# Mutating a nanobody against a LysR family hca operon activator

The target is a bacterial LysR family hca operon transcriptional activator.

Target sequence: MELRHLRYFIGVVETGSFTAAAEHLHTAQPSLSRQIRDLEAYVGTTLLTRTSRHLELTNAGRVFLDEARLTLAQAEGFYPISTDGLKRADKLHITFACNWL

Starting nanobody, numbered sequentially along the chain: QVQLVESGGGLVQAGGSLRLSCAASGRTDSIISMGWFRQAPGKEREFVAAIAWYGGRPYYADSVKGRFTISRDNAKNTVYLQMNSLKPEDTAVYYCAALTLERYGDRYILEHYWGQGTQVTVSS

The two are predicted to dock like this:
Amino acid sequence: MELRHLRYFIGVVETGSFTAAAEHLHTAQPSLSRQIRDLEAYVGTTLLTRTSRHLELTNAGRVFLDEARLTLAQAEGFYPISTDGLKRADKLHITFACNWL
Amino acid sequence: QVQLVESGGGLVQAGGSLRLSCAASGRTDSIISMGWFRQAPGKEREFVAAIAWYGGRPYYADSVKGRFTISRDNAKNTVYLQMNSLKPEDTAVYYCAALTLERYGDRYILEHYWGQGTQVTVSS
């Protein structure tokens, strides 16, 4: 439900790699994997699967990606220059949460 | 289905700069990001940088942060890597990569497409 879960999910998808995403997000790969599993538990469905050779998104994952990108773009546009903007973006958009709650 | 052509590699002295380019052609409508990996002789290919097609969010390996800048021109399906403050440790073959999200039935598969690579050599 927090913005960091959206950043984690988007980062994994856009890099295609848990390792690259973890490095960018300054976290360990096992922690990132756990956060993605926690996100899926919160949403109530699988979004991302890893096969032996590649990453896949479920249909729910594809929809979630689009909505997560929009939500994160709004949050980052709300953070123009100051740390005060960061605190207000933590109270982001109930619309996204309602779609997945 | 995606072809990638890199250019801009070469020989440069330590502290110098190079700019790499990579143009994508073919089925480019499924690209969600493009970026760069590198491989030194006897080492594994490693991530360098990527940029998201939507929103332009950049990603960098820790080893290149602050020195390399990735950018894109979506109209040309082209990504650029500006490499500043080059070190001998940056010597490698640099591979352009495109990441696509392709529908297969009820799933979407993340696929990588690779260029042939361009040599970057940084002399001391």

All complexes shown are computer models, and the binding outcomes drawn from them are predictions rather than measurements.

## Round 1: Pro58Val/Leu110Tyr

Problem: Against the template (the best binder so far, initially the starting nanobody), classify Pro58Val/Leu110Tyr as affinity-enhancing, affinity-reducing or neutral.

Solution: Predicted to be strongly affinity-reducing, so the template stays. Pro58 in CDR2 only grazes target His24, whereas Leu110 in CDR3 packs against target Val13 and Leu55 and forms a backbone hydrogen bond with Leu55. The variant has no reliable pose. Tyrosine may crowd this hydrophobic site, but the mutations cannot be separated here.

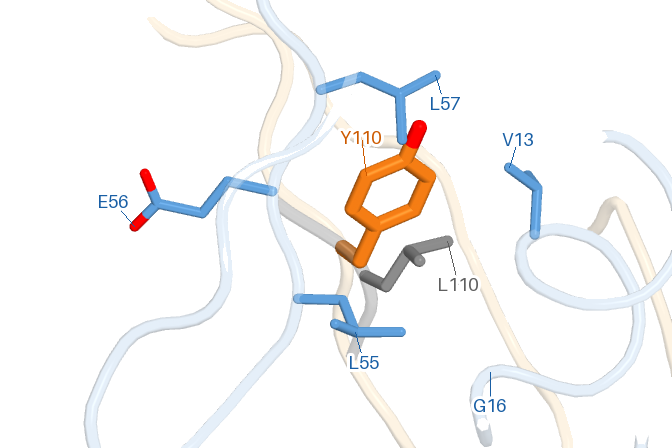
Leu110Tyr overlaid on the template pose, with the old side chain gray, the new one orange, and target residues including Val13 and Leu55 blue. Dashes in these pictures mark polar contacts in a single prediction; only those that persist from model to model count as bonds in the text.

## Round 2: Leu110Phe

Problem: What's the likely effect of Leu110Phe?

Solution: Likely a large loss in binding. Phenylalanine still touches target Val13 and Leu55 and adds Gly16 and Glu56, but the backbone hydrogen bond disappears, as does packing on target Gly11, Ala20 and Leu72 elsewhere. The ring may push the binder out of position.

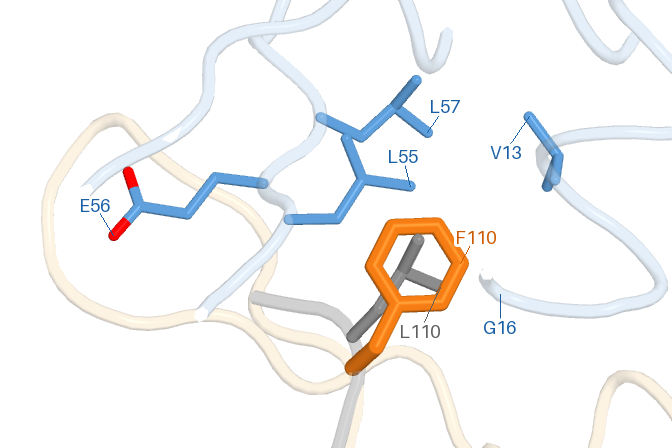
Leu110Phe beside target Val13, Gly16, Leu55 and Glu56.

## Round 3: Ala52Leu/Asp106Leu

Problem: How does Ala52Leu/Asp106Leu change affinity for the target?

Solution: It probably lowers it sharply. Ala52 in CDR2 packs against target Glu14, while Asp106 in CDR3 just brushes target Asn59. No dependable pose emerges. Leucine may not fit in alanine's space, though either mutation could be responsible.

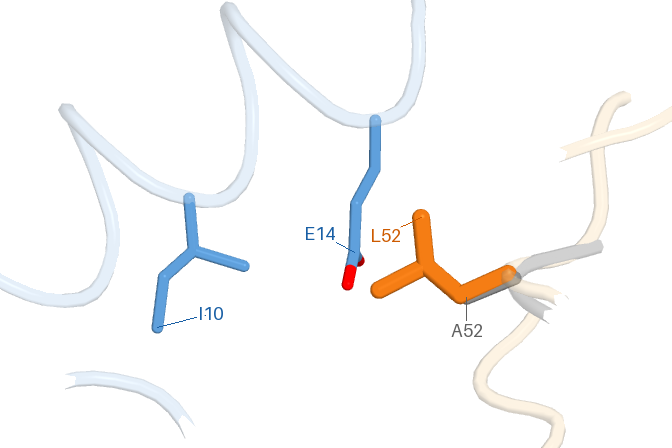
Ala52Leu overlaid on the template pose near target Ile10 and Glu14.

## Round 4: Arg57Leu/Asp106Tyr

Problem: Is Arg57Leu/Asp106Tyr predicted to bind more tightly than the template?

Solution: No, far less tightly. Arg57 in CDR2 lies against target Leu72 and forms a salt bridge with target Glu76, which leucine cannot do. That may explain why the model finds no convincing pose, but tyrosine at the marginal position 106 could also contribute.

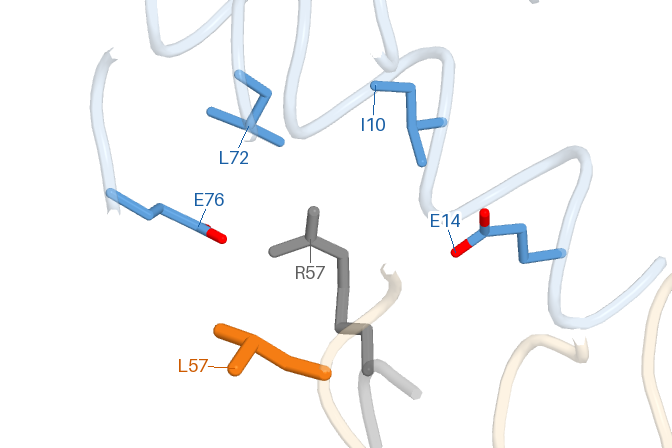
Arg57Leu overlaid on the template pose near target Leu72 and Glu76.

## Round 5: Tyr104Ser/Asp106Asn

Problem: Classify Tyr104Ser/Asp106Asn as affinity-enhancing, affinity-reducing or neutral.

Solution: Predicted to be affinity-enhancing, and both mutations enter the template. CDR3 position 104 makes no steady contact before or after. Asn106 sheds a negative charge and grazes target Thr58 as well as Asn59, while framework Asp62 gains a hydrogen bond to target His26. These small shifts do not clearly explain the gain or credit either mutation.

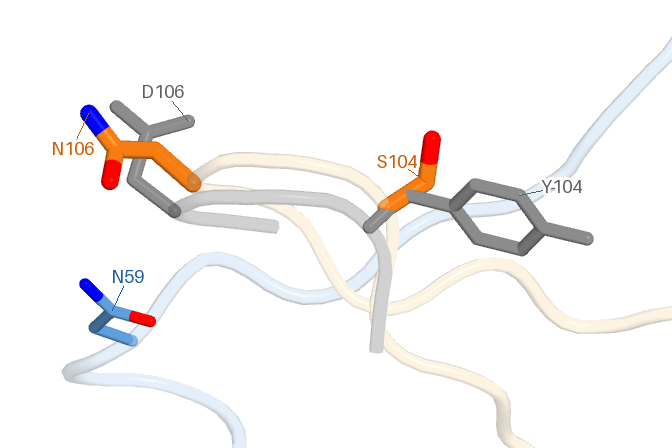
Tyr104Ser and Asp106Asn with target Asn59.

## Round 6: Gly55Tyr

Problem: What's the likely effect of Gly55Tyr?

Solution: Likely a large loss in binding, leaving the template unchanged. Gly55 in CDR2 has no steady target contact, and the variant cannot be placed confidently. Contacts offer no explanation, although this version of the loop may accommodate the ring poorly.

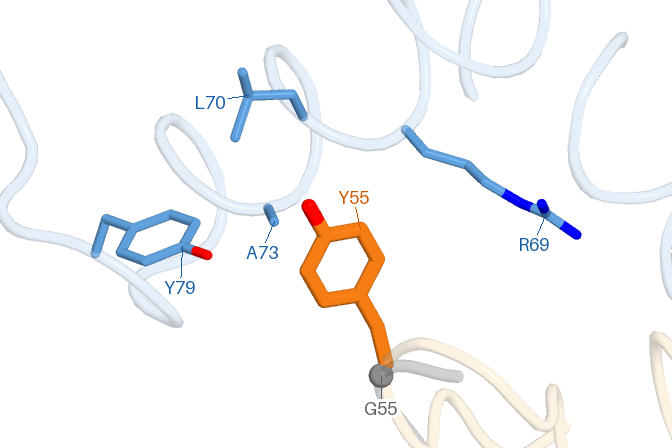
Gly55Tyr near target Arg69, Leu70, Ala73 and Tyr79.

## Round 7: Ser33Val/Tyr59His

Problem: How does Ser33Val/Tyr59His change affinity?

Solution: It probably lowers it greatly. Ser33 in CDR1 hydrogen-bonds to the backbone of target Glu14. Tyr59 in CDR2 also hydrogen-bonds to Glu14 and packs against target Gly11, Glu14, Thr15 and His24. Valine lacks a hydroxyl and histidine is shorter than tyrosine, so either could account for the absence of a reliable pose.

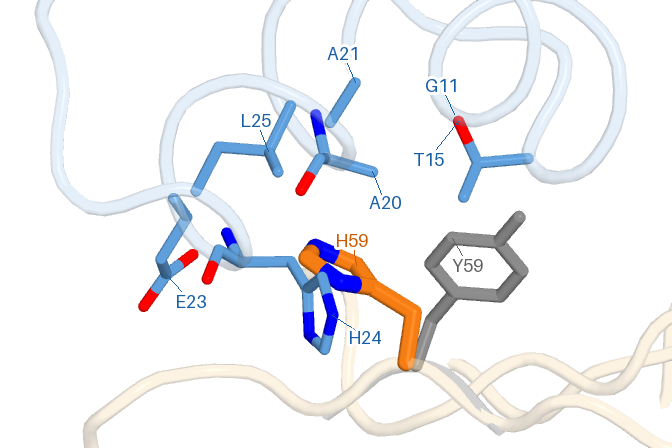
Tyr59His overlaid on the template pose near target Gly11, Thr15 and His24.

## Round 8: Tyr59Ile/Arg107Glu

Problem: Is Tyr59Ile/Arg107Glu expected to bind more tightly than the template?

Solution: No, much less tightly, with no credible pose. Isoleucine cannot replace Tyr59's hydrogen bond. Arg107 in CDR3 forms a hydrogen bond with target Thr49 and a salt bridge with target Glu56, so reversing its charge could turn attraction into repulsion. Neither effect is isolated.

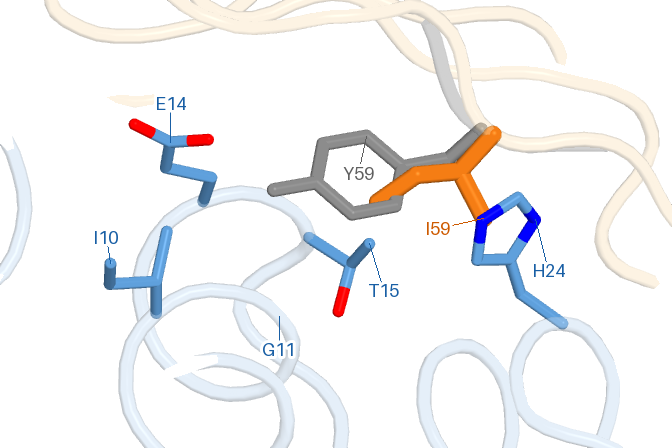
Tyr59Ile overlaid on the template pose near target Gly11, Glu14, Thr15 and His24.

## Round 9: Leu110Tyr

Problem: Classify Leu110Tyr alone as affinity-enhancing, affinity-reducing or neutral.

Solution: Strongly affinity-reducing, by prediction. In this template Leu110 nestles against target Val13, Leu55 and Leu57, and tyrosine alone is enough to leave the pose uncertain. Since phenylalanine also fares badly, ring bulk seems a likelier cause than the hydroxyl.

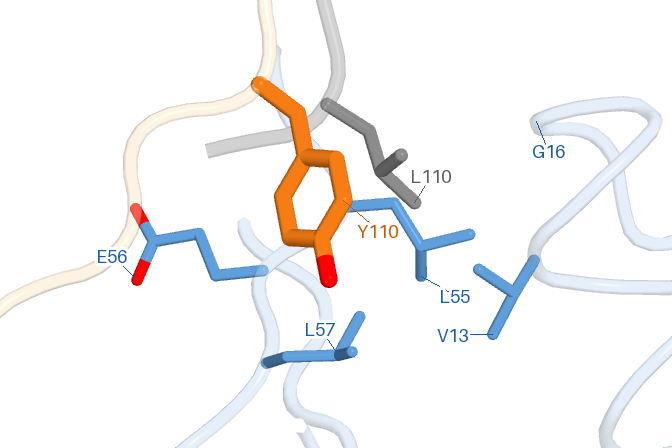
Leu110Tyr overlaid on the template pose near target Val13, Leu55 and Leu57.

## Round 10: Ser33Arg

Problem: What's the likely effect of Ser33Arg?

Solution: Likely a steep loss in binding. Arginine might seem a good partner for target Glu14, but serine bonds to that residue's backbone, at close range. No trustworthy pose results, suggesting too little room for a long side chain.

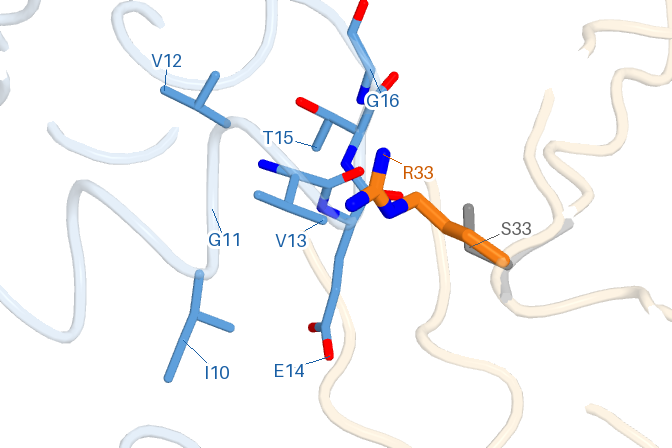
Ser33Arg overlaid on the template pose near target Val13, Glu14 and Thr15.

## Round 11: Leu110Trp/His112Lys

Problem: How does Leu110Trp/His112Lys change affinity?

Solution: It probably lowers it sharply, and no pose is reliable. Tryptophan puts a still larger ring into Leu110's hydrophobic site, consistent with crowding. Lysine replaces a CDR3 histidine that rests on target Gly16, and its share of the loss is unknown.

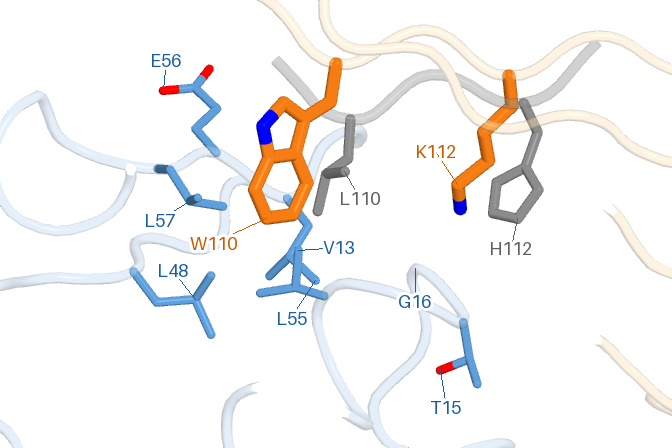
Leu110Trp and His112Lys overlaid on the template pose near target Val13, Gly16 and Leu55.

## Round 12: Tyr54Glu

Problem: Is Tyr54Glu predicted to bind more tightly than the template?

Solution: Yes, more tightly, and it becomes the template. Tyr54 in CDR2 has no steady contact, whereas glutamate forms a salt bridge with target Arg69, plausibly the source of the gain. Binder His112 also gains a hydrogen bond to the backbone of target Thr15, while Leu110 loses its packing on target Leu57.

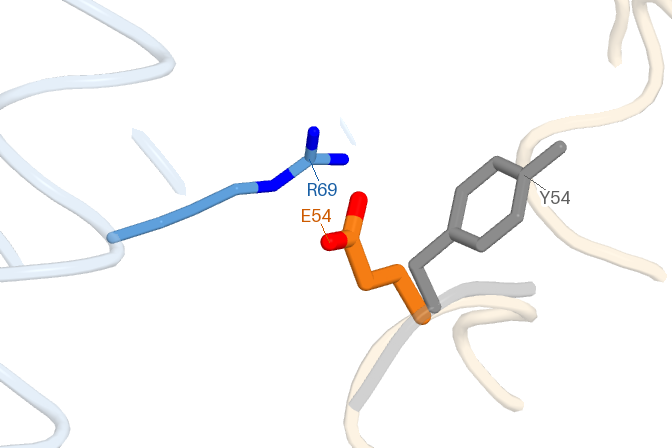
Tyr54Glu with target Arg69.

## Round 13: Tyr59Thr/Leu99Tyr

Problem: Classify Tyr59Thr/Leu99Tyr as affinity-enhancing, affinity-reducing or neutral.

Solution: Predicted to be strongly affinity-reducing. Tyr59 and CDR3's Leu99 both pack against target Glu14 and Thr15, and Leu99 also covers target Gly16. The variant finds no convincing pose. Threonine may leave a gap, tyrosine may crowd the site, or both.

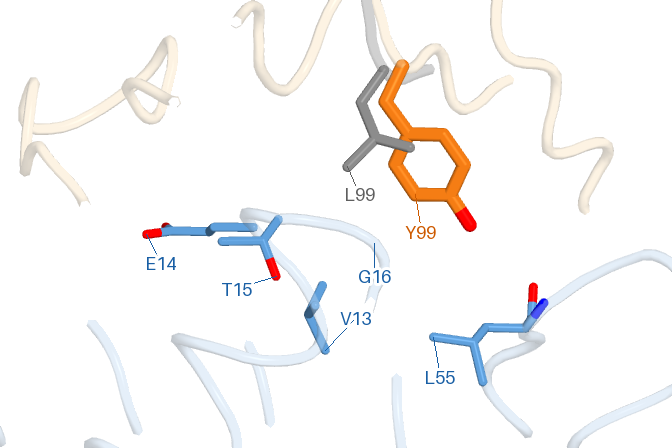
Leu99Tyr overlaid on the template pose near target Glu14, Thr15 and Gly16.

## Round 14: Trp53Tyr/Gly55Tyr

Problem: What's the likely effect of Trp53Tyr/Gly55Tyr?

Solution: Likely a gain in binding, and both mutations join the template. CDR2 position 53 makes no steady contact either way, but Tyr55 now packs against target Arg69, Leu70 and Ala73, covering more of that helix. Gly55Tyr alone is strongly unfavorable in round 6, so its effect appears to depend on its neighbors: the smaller ring at 53, Glu54, or both.

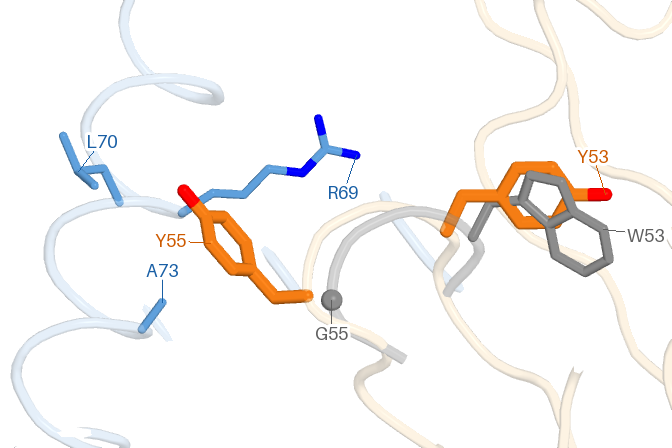
Trp53Tyr and Gly55Tyr with target Arg69, Leu70 and Ala73.

## Round 15: Pro58Val

Problem: How does Pro58Val change affinity?

Solution: It probably leaves it about unchanged, and the template keeps proline. Both residues only skim target His24. This tolerance, together with round 9, points to Leu110Tyr as the cause of the loss in round 1.

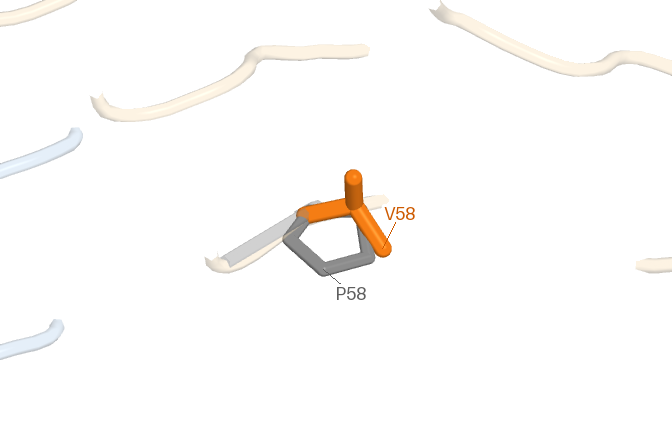
Pro58Val, with no target residue close enough to draw.

## Round 16: Leu101Gly

Problem: Is Leu101Gly expected to bind more tightly than the template?

Solution: No, far less tightly. Leu101 in CDR3 packs against target Leu57 and Arg62, while glycine makes no steady contact. The lost packing, and perhaps a floppier loop, apparently outweigh a new contact between binder Ile32 and target Glu14.

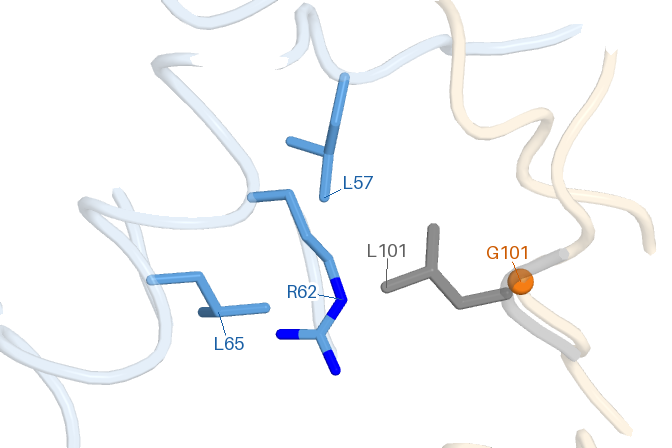
Leu101Gly near target Leu57, Arg62 and Leu65.

## Round 17: Tyr59Ile/Tyr108His

Problem: Classify Tyr59Ile/Tyr108His as affinity-enhancing, affinity-reducing or neutral.

Solution: Strongly affinity-reducing in the model. Ile59 retains some packing but loses target Gly11 and the hydrogen bond to target Glu14. In CDR3, His108 keeps tyrosine's backbone bond to target Leu57 and packing on Arg62, and adds a hydrogen bond to Asn59. Elsewhere, binder Arg57 loses its salt bridge with target Glu76. Position 59 is the likelier cause, though it is never mutated alone.

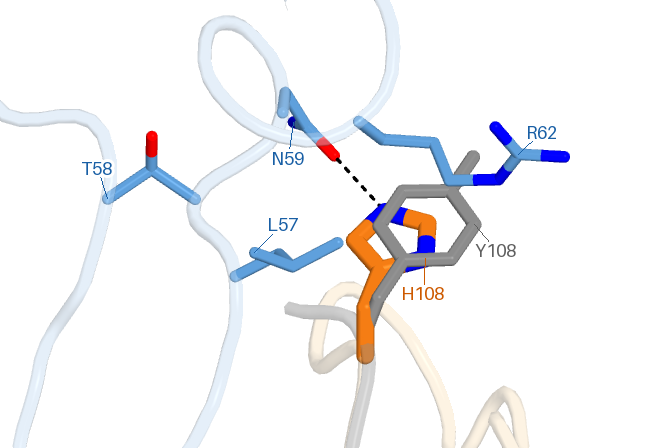
Tyr108His with target Leu57, Thr58, Asn59 and Arg62.

## Round 18: Ile32Val/Tyr55Phe

Problem: What's the likely effect of Ile32Val/Tyr55Phe?

Solution: Likely a loss in binding. In CDR1, Ile32 grazes target Val13 and Arg69, whereas valine packs on target Glu14. Phe55 keeps tyrosine's contacts and adds target Tyr79. However, binder His112 loses its hold on target Thr15 and Gly16, and binder Asp62 approaches the like-charged target Glu23. These distant shifts may explain the loss, but cannot be assigned to either mutation.

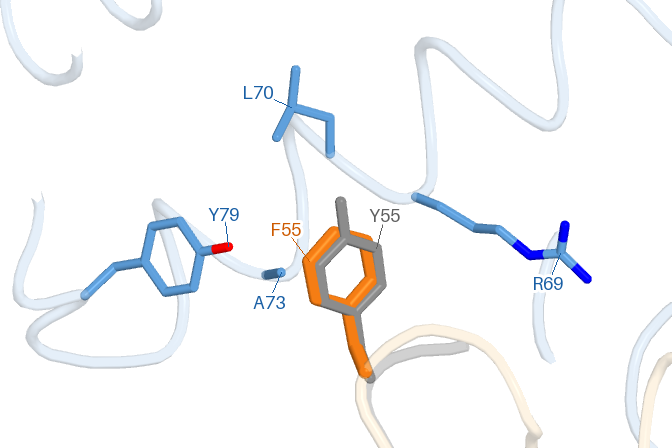
Tyr55Phe with target Arg69, Leu70, Ala73 and Tyr79.

## Round 19: Ser33Tyr/Glu54Arg

Problem: How does Ser33Tyr/Glu54Arg change affinity?

Solution: It probably lowers it greatly, with no dependable pose. Tyrosine brings bulk to Ser33's close contact with the target Glu14 backbone. Glu54 packs against target Arg69 in this template, and arginine would put like charges together. Either could be responsible.

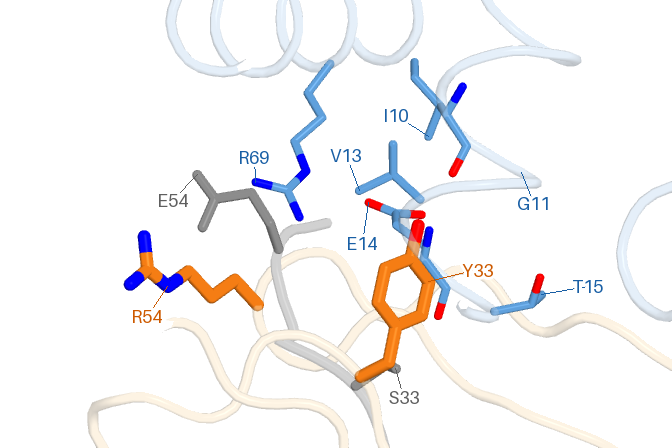
Ser33Tyr and Glu54Arg overlaid on the template pose near target Glu14 and Arg69.

## What the predictions favor

The best design is the round 14 template, carrying Trp53Tyr/Tyr54Glu/Gly55Tyr/Tyr104Ser/Asp106Asn. Its modeled interface is confident, and it is predicted to bind far better than the starting nanobody.

Final sequence: QVQLVESGGGLVQAGGSLRLSCAASGRTDSIISMGWFRQAPGKEREFVAAIAYEYGRPYYADSVKGRFTISRDNAKNTVYLQMNSLKPEDTAVYYCAALTLERSGNRYILEHYWGQGTQVTVSS

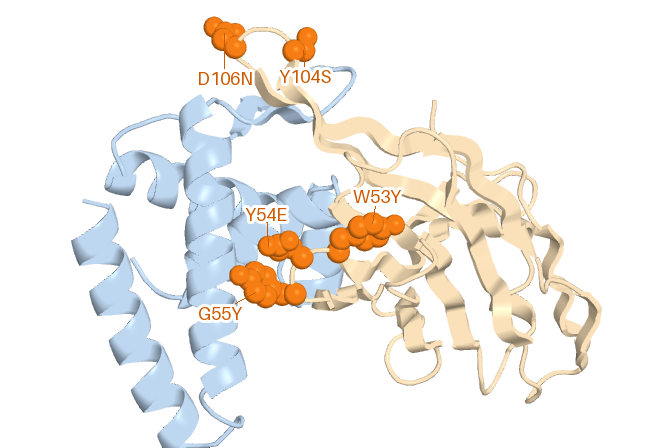
The final complex, with the target pale blue, the binder pale orange, and side chains that differ from the start as orange spheres.

Around target Val13 to Gly16, the predictions favor a small hydrogen-bonding serine at binder position 33 and leucine at 110. Ala52, Tyr59, Leu99 and His112 also appear worth keeping, though they are only mutated in pairs.

Along the target strand from Leu55 to Leu57, they favor backbone hydrogen bonds from binder Tyr108 and Leu110, hydrophobic packing from Leu101, and a positive Arg107 opposite target Glu56.

On the target helix from Arg69 to Glu76, they favor an acidic binder residue at 54, a basic one at 57, and tyrosine at 55 when accompanied by Tyr53 and Glu54.

Predicted gains come from loop positions that start with little or no target contact, leaving the established contacts in place. The models argue against aromatic rings at 110, bulk at 33, glycine at 101, replacing Tyr59, and reversing charges opposite target Glu56 or Arg69.